# Covering the Urm1 strand face with an antibody: a mutation-by-mutation record

The surface covered by this binder is a patch of β-strands with loops at its edges, belonging to ubiquitin-related modifier 1 (Urm1) from Pleosporineae. Its middle is greasy, lined with leucine, methionine and valine. Charged residues sit around the rim: several acids, a lysine and two arginines. Urm1 is a ubiquitin-like protein known as a sulfur carrier in tRNA modification.

The binder is an antibody Fv, a heavy-chain and a light-chain variable domain. Every structure and every outcome below was computed, not measured, so any statement about binding is a prediction.

Target, Urm1: MSDDATIPITIEFSGGLEILFANQKKYNLSLPTKDESGEPATVAFLVRYLCDHIMKDPRKELFVLDDTVRPGILVLINEADWELEGEDKYQVQKDDHIMFVSTLHGG

Starting binder, heavy chain then light chain: VH: DVQLQESGPSLVKPSQTLSLTCSVTGDISPFSMLSWIRKFPGNRLEYMGFVVGRSITVYNPSLKSRISITRDTSKNQYYLDLNSVTTEDTATYYCANDDFDYWGQGTLVTVSA VL: DIVLTQSPATLSVTPGNSVSLSCRASQSVFEFLHWYQQKSHESPRLLIKYISESASGIPSRFSGSGSGTDFTLSINSVETEDFGMYFCQQDLFGQITFGGGTKLEIK

A model of the two together, with the target as the first chain:
């Protein structure tokens, strides 16, 4: 009933990103199927949702820069690099497993 | 439980390619992330790089021209290739998971003429 | 590159006494500092993660402290099985480096 507009997904954080999310590496989320504008939920929306509703640490710059994940964060959608799936524009699907990995960042 | 084991030749000649295998058994997360680390004589540890997902790699910049890390999901195996080795690549090589709480036993590779 | 400097290089201790091992970073690594033990002929063993969080199965006599650039591993009442090498490691932004190590010798 209350979940008419949500889909289940799995989110995973690695490379130290989990510290922004209560040191929890894996989240099972019920993601709204529509973004703030009523359009289908994309990875861009997912990133905002994580910052607004899940993140416990105020240091958003360790995760986001210029409205997307910061340089040096790898995004995997079901084991594939998100660049192969349309990056921010990928429409999130039921049972997706999306992983964020912090890697080398120029210093 | 996850178990990791390195295998490969213990002696490699200079200028050749050092090739190692990490065999993984046990429960592995959907995003199997595997790192390679080496320990030089004198106890200095160096992080070499990792592979994650289907074929995504990140390498230590000091090695990026010589290193390749790959995986074969059907065999649950991960591979390290280090090209153009010198005696300074003599080290004990380890594979480890993403949290570094599971390590292989290590394998000593000597580079010598 | 972030350099981790460990001191002392060698520390001799009588079992039952307490010791502290130092690790200094060339720049702030925030909370991204971890400690490992490596005994002779063994693989490294994770002891402490994120400055002070004990890894699974680690005896309570091991504790970590510090912040920013200065970190300490403390071993209360050293036991004979504790001798070996101890390494600090940082992974700020996924950039991984290790300290040079401290050798703990039991008198």
């Amino acid at each position: 009933m209350s979940d008419d507009a949500t889909i289940p997904i799995t989110i995973e954080f690695s490379g130290g990103l989990e510290i922004l999310f209560a040191n929890q590496k894996k989240y099972n989320l019920s993601l709204p199927t529509k973004d703030e504008s009523g359009e289908p939920a994309t990875v861009a929306f997912l990133v905002r949702y994580l910052c607004d509703h899940i993140m416990k640490d105020p240091r958003k710059e360790l995760f986001v820069l210029d409205d997307t994940v910061r340089p040096g964060i790898l995004v995997l959608i079901n084991e594939a690099d998100w660049e192969l799936e349309g990056e921010d524009k990928y429409q999130v699907q039921k049972d997706d497993h999306i992983m964020f990995v912090s890697t080398l960042h120029g210093g | 439980d996850v178990q990791l084991q390195e295998s490969g030749p213990s002696l490699v000649k200079p200028s050749q390619t050092l090739s190692l295998t990490c065999s993984v058994t046990g429960d592995i997360s959907p995003f199997s992330m595997l790192s390679w680390i080496r320990k030089f004589p004198g106890n200095r540890l160096e992080y070499m790089g990792f592979v994650v997902g289907r074929s995504i790699t990140v390498y230590n910049p000091s090695l990026k021209s010589r290193i390749s890390i790959t995986r074969d999901t059907s065999k649950n195996q991960y591979y390290l290739d280090l090209n153009s080795v010198t005696t300074e690549d003599t080290a004990t090589y380890y594979c480890a998971n993403d949290d570094f709480d599971y390590w292989g036993q290590g394998t000593l590779v000597t580079v010598s003429a | 590159d972030i350099v981790l400097t460990q001191s002392p290089a060698t520390l001799s201790v009588t079992p039952g006494n307490s010791v502290s091992l130092s690790c200094r970073a060339s720049q702030s690594v925030f909370e991204f500092l971890h400690w490992y033990q490596q005994k002779s002929h063994e693989s490294p063993r994770l002891l402490i993660k994120y400055i002070s969080e004990s890894a699974s199965g680690i005896p309570s006599r091991f504790s970590g402290s510090g912040s920013g650039t200065d970190f300490t591993l403390s071993i209360n009442s050293v036991e004979t099985e504790d001798f070996g090498m101890y390494f600090c490691q940082q992974d700020l932004f996924g950039q991984i480096t290790f300290g040079g190590g401290t050798k703990l010798e039991i008198k």

Residues are numbered sequentially along each chain as shown, not by an antibody scheme.

In the starting model, heavy-chain Phe31, Phe50, Val52 and Ile56 covered the target's strand residues, among them Leu74, Leu76, His97 and Met99. Heavy-chain Asp98 and Asp99 formed salt bridges with target Lys25. The light chain lay over the neighboring edge: Phe32 against Gly16 and Ile19, Tyr50 hydrogen-bonded to Glu18, and Phe93 beside Leu62. This design was the first reference.

## Light-chain phenylalanine 30 to leucine

This mutation, in the first light-chain loop, ranked better and became the reference. Residue 30 itself explained little, since phenylalanine and leucine both only grazed target Arg59. The differences lay elsewhere: heavy-chain Phe50 now packed on Thr103 and heavy-chain Asp98 hydrogen-bonded to Ser14, while heavy-chain Asp99 came near the like-charged Glu18. How the smaller side chain led to these shifts is not clear from the contacts.

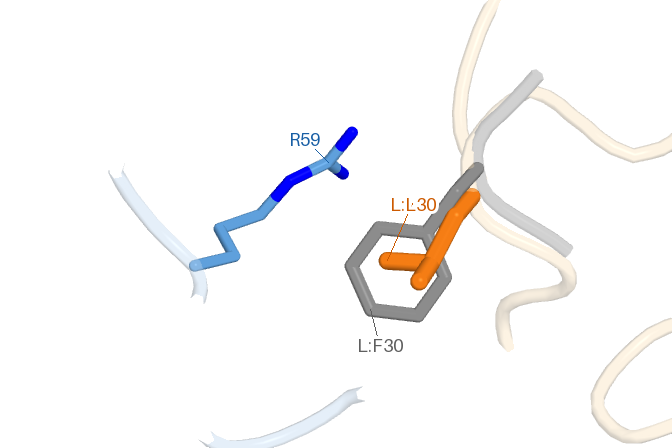
Close-up of light-chain phenylalanine 30 to leucine, with the old side chain gray, the new one orange and target Arg59 blue. Only one of the repeated predictions is pictured each time, with dashes for its possible hydrogen bonds; the text counts only contacts that most of the models share.

## Heavy-chain phenylalanine 31 to leucine, phenylalanine 50 to proline, isoleucine 56 to serine and aspartate 98 to glutamate

Together these four mutations ranked worse, and the reference stayed. Phe31 had covered Leu76, Asn78, Glu79, His97 and Met99; Leu31 kept only Glu79 and His97. Pro50 lost the contacts with Leu74 and Thr103, and Ser56 merely brushed the residues Ile56 had packed on. Glu98 kept the Lys25 salt bridge and the Ser14 hydrogen bond but came close to acidic Glu12. The likely cause is lost hydrophobic cover, though the share of each mutation is unknown.

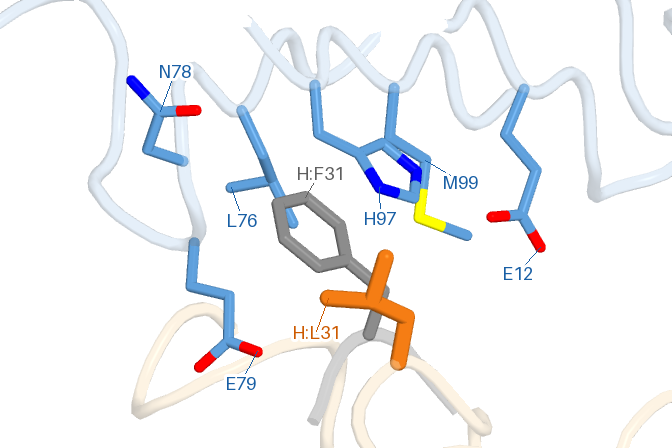
Close-up of heavy-chain phenylalanine 31 to leucine, with target Leu76, Asn78, Glu79, His97 and Met99 among the residues drawn.

## Heavy-chain isoleucine 56 to histidine and aspartate 98 to threonine

The pair was predicted to bind worse than the reference, which was kept. His56 still packed on Leu74 but gave up Leu76 and Asp81. Thr98 lost both the salt bridge with Lys25 and the hydrogen bond to Ser14. A new hydrogen bond from light-chain Glu53 to Asn23 evidently did not make up the difference. Losing a negative charge opposite a lysine probably hurt, but the histidine may have contributed too.

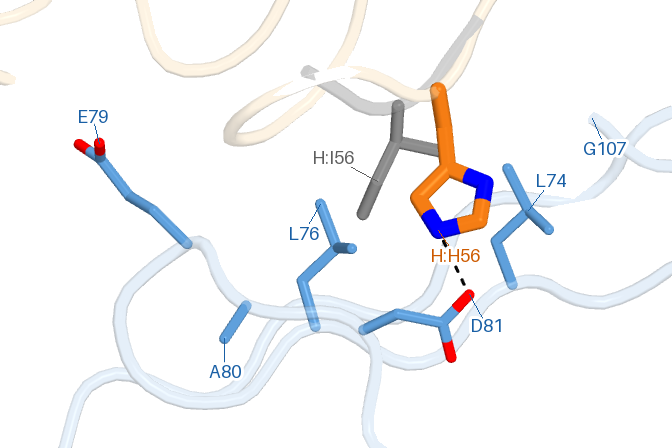
Close-up of heavy-chain isoleucine 56 to histidine, with target Leu74, Leu76 and Asp81 among the residues drawn.

## Heavy-chain serine 32 to histidine

This single mutation ranked about level with the reference, which did not change. Neither serine nor histidine made a steady contact with the target. Heavy-chain Arg54 lost its packing on Glu79, with no visible effect on the ranking. A side chain that touches nothing would be expected to matter little, and that fits here.

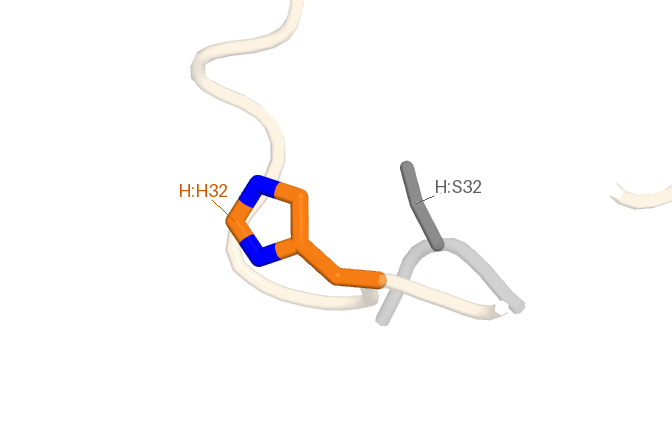
Close-up of heavy-chain serine 32 to histidine, where no target residue is close enough to be drawn.

## Heavy-chain isoleucine 56 to threonine and light-chain phenylalanine 93 to tyrosine

The two mutations together ranked better and were carried forward as the new reference. Thr56 kept Leu74 and Leu76 but let go of Asp81. Tyr93 held the same contacts as Phe93: packing on Leu62 and Arg70, and a backbone-to-backbone hydrogen bond with Leu104. The contact lists therefore do not account for the gain, and nothing here separates one mutation from the other.

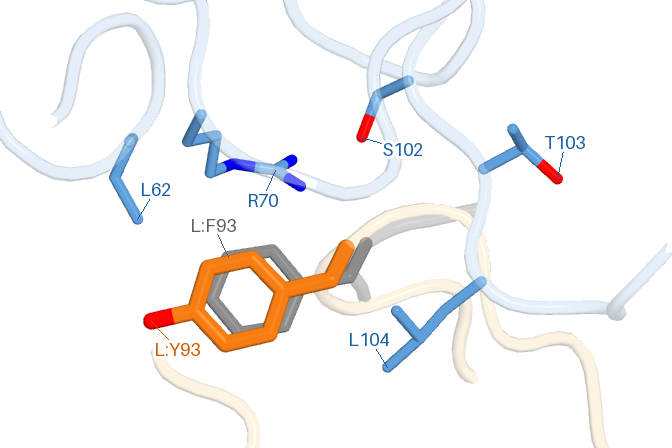
Close-up of light-chain phenylalanine 93 to tyrosine, with target Leu62, Arg70, Ser102, Thr103 and Leu104 drawn.

## Heavy-chain phenylalanine 31 to isoleucine, serine 32 to valine and threonine 57 to serine, with light-chain phenylalanine 32 to leucine

This variant was predicted to bind better, and all four mutations passed into the reference. Ile31 packed on Leu76, Asn78, His97 and Met99, giving up Glu79 and taking up Leu76. Light-chain Leu32 kept the Gly16 and Ile19 contacts of the phenylalanine, while heavy-chain Val32 and Ser57 touched nothing steadily. Nearby, heavy-chain Met33 reached Val101, light-chain Leu30 moved from Leu62 to Ile19, and light-chain Tyr50 packed on Glu18. Heavy-chain Phe50 lost Thr103, and Asp99 was no longer crowded by Glu18. Compact aliphatic side chains may suit this greasy surface, but the credit cannot be divided.

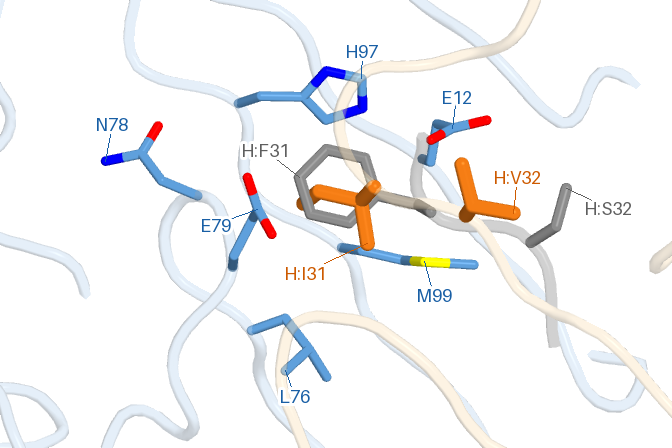
Close-up of heavy-chain phenylalanine 31 to isoleucine and serine 32 to valine, with target Leu76, Asn78, His97 and Met99 among the residues drawn.

## Heavy-chain valine 52 to leucine and light-chain leucine 32 to valine

The pair ranked worse, leaving the reference in place. Leu52 kept Leu76 and Met99 and added Val101, yet heavy-chain Pro30 and Ile31 both lost His97, and Ile31 also lost Met99. On the light chain, Val32 still met Gly16 but no longer Ile19. The shorter valine plausibly left Ile19 less covered; whether that or the larger residue 52 mattered more is open.

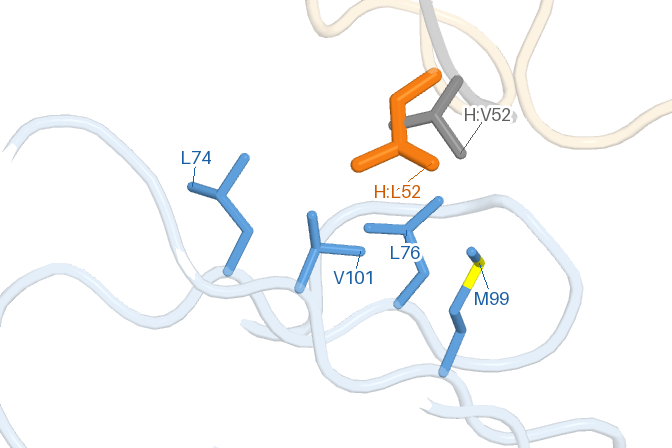
Close-up of heavy-chain valine 52 to leucine, with target Leu74, Leu76, Met99 and Val101 drawn.

## Heavy-chain arginine 54 to tyrosine and light-chain glycine 94 to serine

This variant came out about equal to the reference, which stood. Tyr54 kept the backbone hydrogen bond with Glu79 and the packing there, and added Ala80. Ser94 exchanged the glycine's backbone hydrogen bond with Gly15 for one with Ser102, and its side chain hydrogen-bonded to the backbone of Ser102. Light-chain Tyr93 took over the Gly15 bond and touched Thr103 but lost Leu62, and heavy-chain Phe50 lost Leu74. Gains and losses seem to have roughly cancelled.

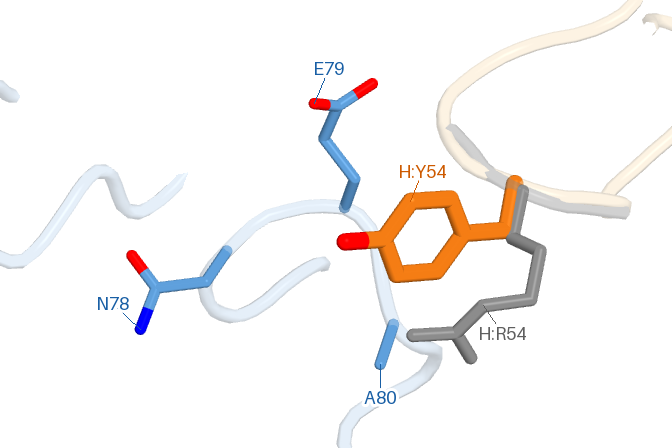
Close-up of heavy-chain arginine 54 to tyrosine in the variant that also carries light-chain serine 94, with target Asn78, Glu79 and Ala80 drawn.

## Heavy-chain arginine 54 to tyrosine

On its own, this mutation left the predicted ranking about unchanged, and the reference remained. Tyr54 again kept the backbone hydrogen bond with Glu79, packed on the same residue and added Ala80. The neutral result makes sense if the position depends mainly on its backbone bond, which either side chain allows.

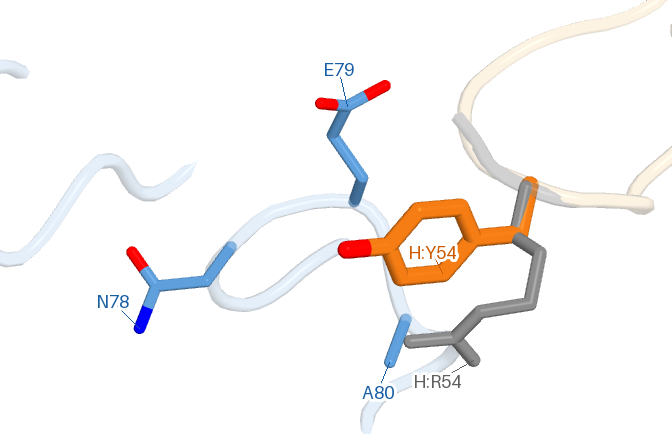
Close-up of heavy-chain arginine 54 to tyrosine as a single mutation, with target Asn78, Glu79 and Ala80 drawn.

## Heavy-chain valine 32 to histidine and light-chain glutamine 95 to arginine

No clear change in ranking followed, so the reference was retained. Val32 had made no steady contact; His32 hydrogen-bonded to Glu79 and His97 and packed on His97. In exchange, heavy-chain Pro30 and Ile31 lost His97, and Ile31 lost Met99. Heavy-chain Phe50 gained Val101, and light-chain Arg95 packed on Leu104 just as Gln95 had. New polar contacts may have been offset by lost packing.

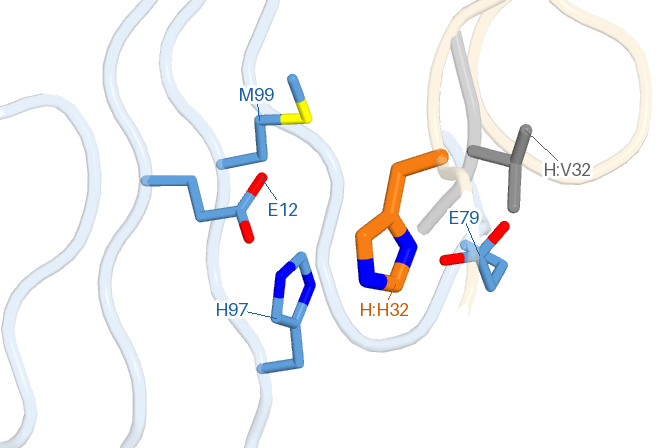
Close-up of heavy-chain valine 32 to histidine in the variant that also carries light-chain arginine 95, with target Glu12, Glu79, His97 and Met99 drawn.

## Heavy-chain threonine 56 to valine and aspartate 99 to glutamine, with light-chain leucine 32 to serine and tyrosine 50 to asparagine

These four mutations ranked far worse, and none was kept. Val56 actually packed more firmly on Leu74, Leu76 and Asp81 than Thr56 had. Gln99, however, lost the salt bridge with Lys25. Ser32 only skimmed Gly16 and Ile19, and Asn50 lost the tyrosine's hydrogen bond to Glu18 along with its packing on Glu18, Ile19 and Asn23. Loss of charge pairing and of light-chain cover together probably explains the drop, without showing which loss weighed most.

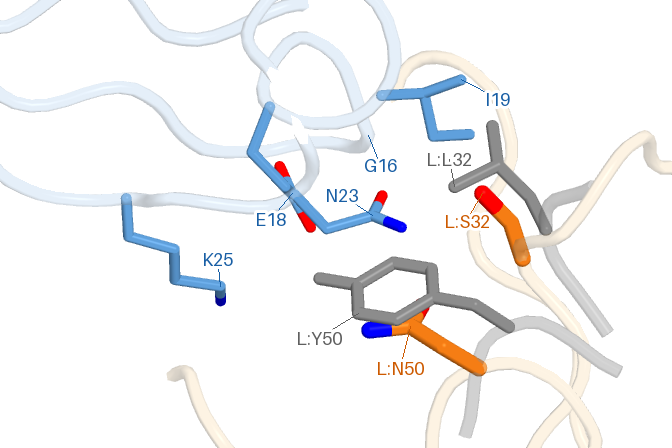
Close-up of light-chain tyrosine 50 to asparagine and leucine 32 to serine, with target Gly16, Glu18, Ile19, Asn23 and Lys25 drawn.

## Heavy-chain phenylalanine 50 to tyrosine and glycine 53 to proline, with light-chain leucine 30 to phenylalanine and tyrosine 50 to glycine

This combination was also predicted to bind far worse, and the reference held. The model did not settle on a trustworthy placement against the target, so no new contacts can be read. What was at stake is known: heavy-chain Phe50 had packed on Leu74, light-chain Leu30 on Ile19, and light-chain Tyr50 on Glu18, Ile19 and Asn23. Glycine has no side chain to replace that tyrosine, a plausible part of the failure but not an isolated one.

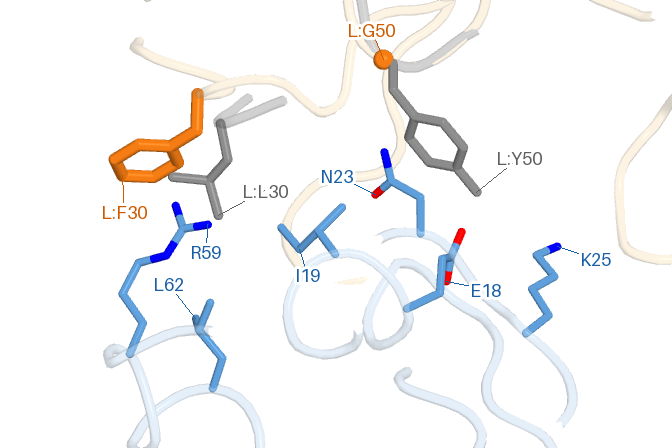
Close-up of light-chain tyrosine 50 to glycine and leucine 30 to phenylalanine, the variant laid onto the earlier design's pose, with target Glu18, Ile19, Asn23 and Arg59 among the residues drawn.

## Heavy-chain valine 32 to histidine

Tested alone, this mutation ranked about the same as the reference, which was not replaced. His32 hydrogen-bonded to Glu79 and His97 and packed on His97 and Met99. Pro30 and Ile31 lost the same contacts as when Arg95 was present. The histidine appears to have taken over surface that its neighbors already covered, which would explain why extra contacts brought no predicted gain.

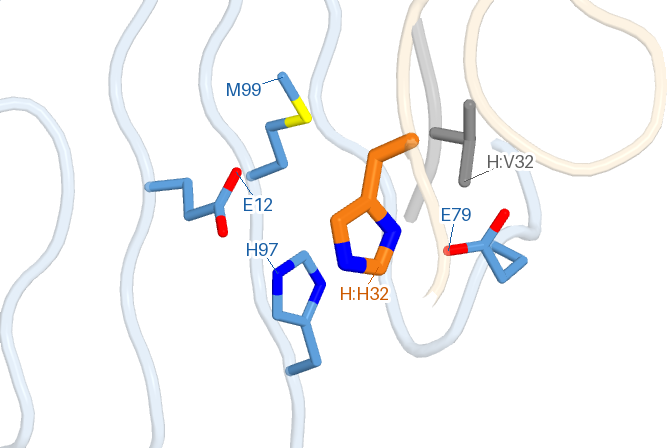
Close-up of heavy-chain valine 32 to histidine as a single mutation, with target Glu12, Glu79, His97 and Met99 drawn.

## Light-chain leucine 32 to phenylalanine

Restoring the starting residue here, by itself, ranked worse, so leucine stayed in the reference. Phe32 still packed on Gly16 and Ile19, and light-chain Glu31 even gained Ile19. Heavy-chain Pro30 and Ile31 lost contacts with His97 and Met99, but the same losses accompanied the neutral histidine 32 variant. The contacts thus leave the result unexplained; the larger ring may simply fit less well.

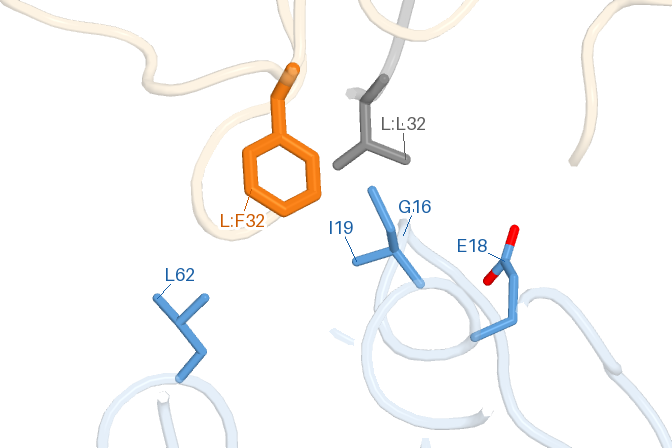
Close-up of light-chain leucine 32 to phenylalanine, with target Gly16, Glu18, Ile19 and Leu62 drawn.

## Light-chain aspartate 91 to serine

The ranking hardly moved, and the reference was unchanged. Asp91 had sat near target Glu18, an apparently unfavorable pairing of like charges. Ser91 removed it and lightly touched Gly15 and Gly16. That this brought no predicted benefit suggests the repulsion was weak in this setting.

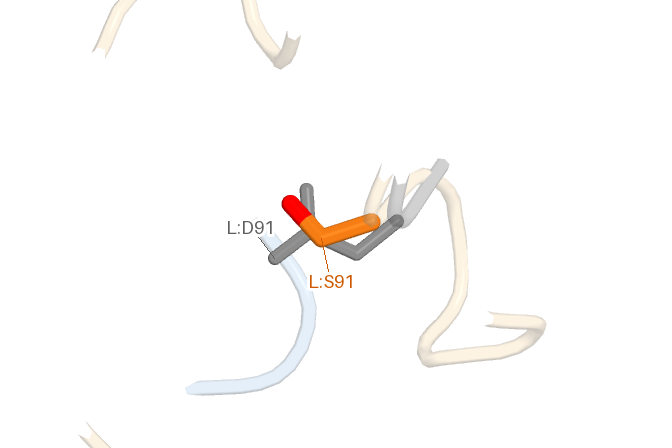
Close-up of light-chain aspartate 91 to serine, where no target residue is close enough to be drawn.

## Heavy-chain phenylalanine 50 to leucine and glycine 53 to isoleucine

The pair ranked far worse, and the reference was kept. Leu50 lost the phenylalanine's packing on Leu74 and found no steady partner. Ile53 did pack on Glu79, which Gly53 had only brushed, but a greasy side chain against an acid is a poor match. Either mutation could have done the damage.

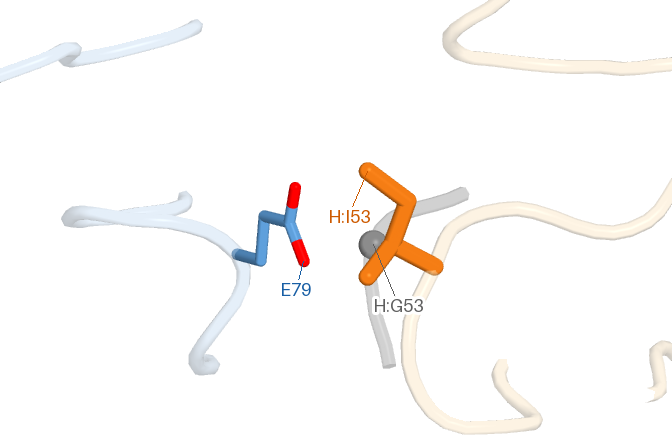
Close-up of heavy-chain glycine 53 to isoleucine, with target Glu79 drawn.

## Heavy-chain isoleucine 31 to leucine, with light-chain leucine 32 to serine, tyrosine 50 to methionine and tyrosine 93 to phenylalanine

This set of four was predicted to bind worse, leaving the reference as it was. Leu31 lost every steady contact that Ile31 had made. Ser32 again only grazed Gly16 and Ile19, and Met50 packed on Glu18 and Ile19 without the hydrogen bond to Glu18. Phe93 kept Leu62 and Arg70, but its backbone bonded to Gly15 and Ser102 instead of Leu104. Thinner hydrophobic cover is the likeliest common thread.

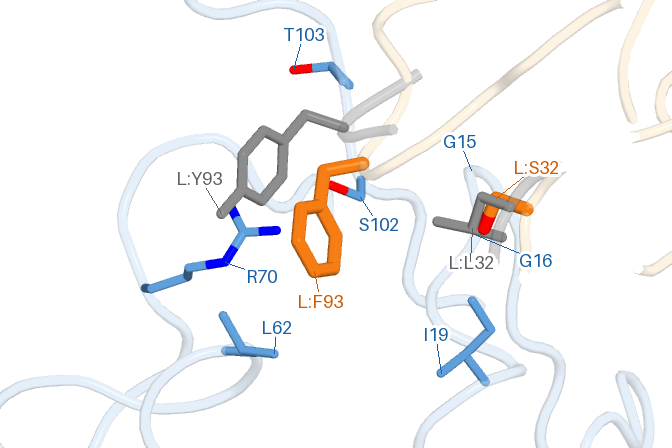
Close-up of light-chain tyrosine 93 to phenylalanine and leucine 32 to serine, with target Gly16, Ile19, Leu62, Arg70 and Ser102 among the residues drawn.

## Heavy-chain valine 52 to leucine and light-chain aspartate 91 to tyrosine

Here too the ranking was worse, and the reference stood. Leu52 packed on Leu74, Leu76, Met99 and Val101, more than Val52 had touched. Tyr91 packed on Gly15 and Gly16 and hydrogen-bonded to Glu18. Yet Pro30 and Ile31 again lost contacts with His97 and Met99. More contacts did not mean a better prediction, and their count does not explain why.

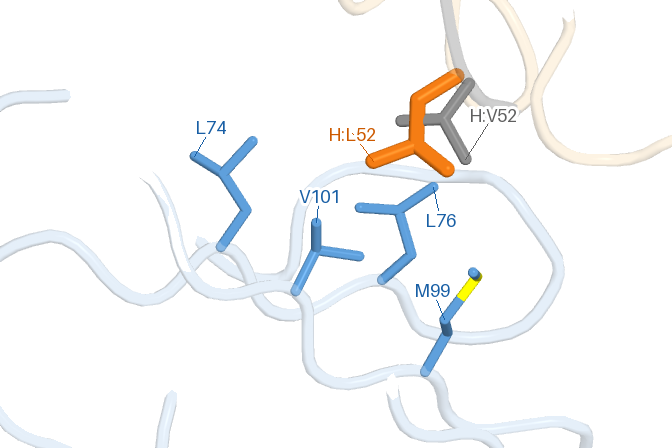
Close-up of heavy-chain valine 52 to leucine in the variant that also carries light-chain tyrosine 91, with target Leu74, Leu76, Met99 and Val101 drawn.

## The final design

The best design overall was the variant that brought in heavy-chain Ile31, Val32 and Ser57 with light-chain Leu32, on top of the earlier light-chain Leu30, heavy-chain Thr56 and light-chain Tyr93. It ranked far better than the starting design.

Final binder, heavy chain then light chain: VH: DVQLQESGPSLVKPSQTLSLTCSVTGDISPIVMLSWIRKFPGNRLEYMGFVVGRSTSVYNPSLKSRISITRDTSKNQYYLDLNSVTTEDTATYYCANDDFDYWGQGTLVTVSA VL: DIVLTQSPATLSVTPGNSVSLSCRASQSVLELLHWYQQKSHESPRLLIKYISESASGIPSRFSGSGSGTDFTLSINSVETEDFGMYFCQQDLYGQITFGGGTKLEIK

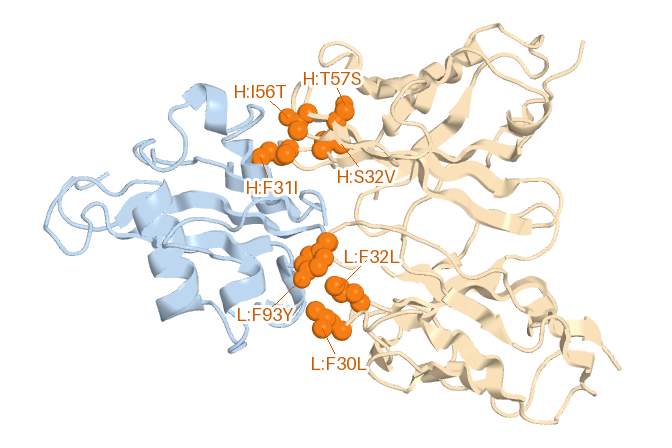
The whole final complex, with the target pale blue, the binder pale orange and the side chains that differ from the start shown as orange spheres.

## What this target wants from a binder

The predictions favor a snug hydrophobic heavy-chain surface over the target's strands. Isoleucine at heavy-chain 31 served well against Leu76, Asn78, His97 and Met99, while leucine there appeared only in variants that ranked worse. Phenylalanine at heavy-chain 50, against Leu74, is best kept: proline, tyrosine and leucine all came in losing combinations. Valine at 52 looks preferable to leucine, which ranked worse in two different pairings. Glycine 53 is also safer left alone. None of these four positions was tested by itself.

Near Lys25, the heavy chain wants acids. Variants that replaced Asp98 with threonine or Asp99 with glutamine lost a salt bridge and ranked worse, though always with other mutations present. Glutamate at 98 kept the bridge but also sat in a losing group.

On the light chain, leucine at 32 is the best-supported choice against Gly16 and Ile19, because phenylalanine alone ranked worse; valine and serine fared poorly in company. Leucine also beat phenylalanine at 30 in a single-mutation test. Tyrosine at 50 offers both packing and a hydrogen bond to Glu18, and asparagine, glycine and methionine all accompanied worse rankings. Tyrosine at 93 belongs to the best design, but its own effect was never isolated.

Some positions are forgiving. Heavy-chain 54 accepted arginine or tyrosine, heavy-chain 32 accepted histidine in place of serine or valine, and light-chain 91 accepted serine. What to avoid, on these predictions, is giving up hydrophobic cover or the charges facing Lys25, and trusting that a larger side chain with more contacts will improve the fit.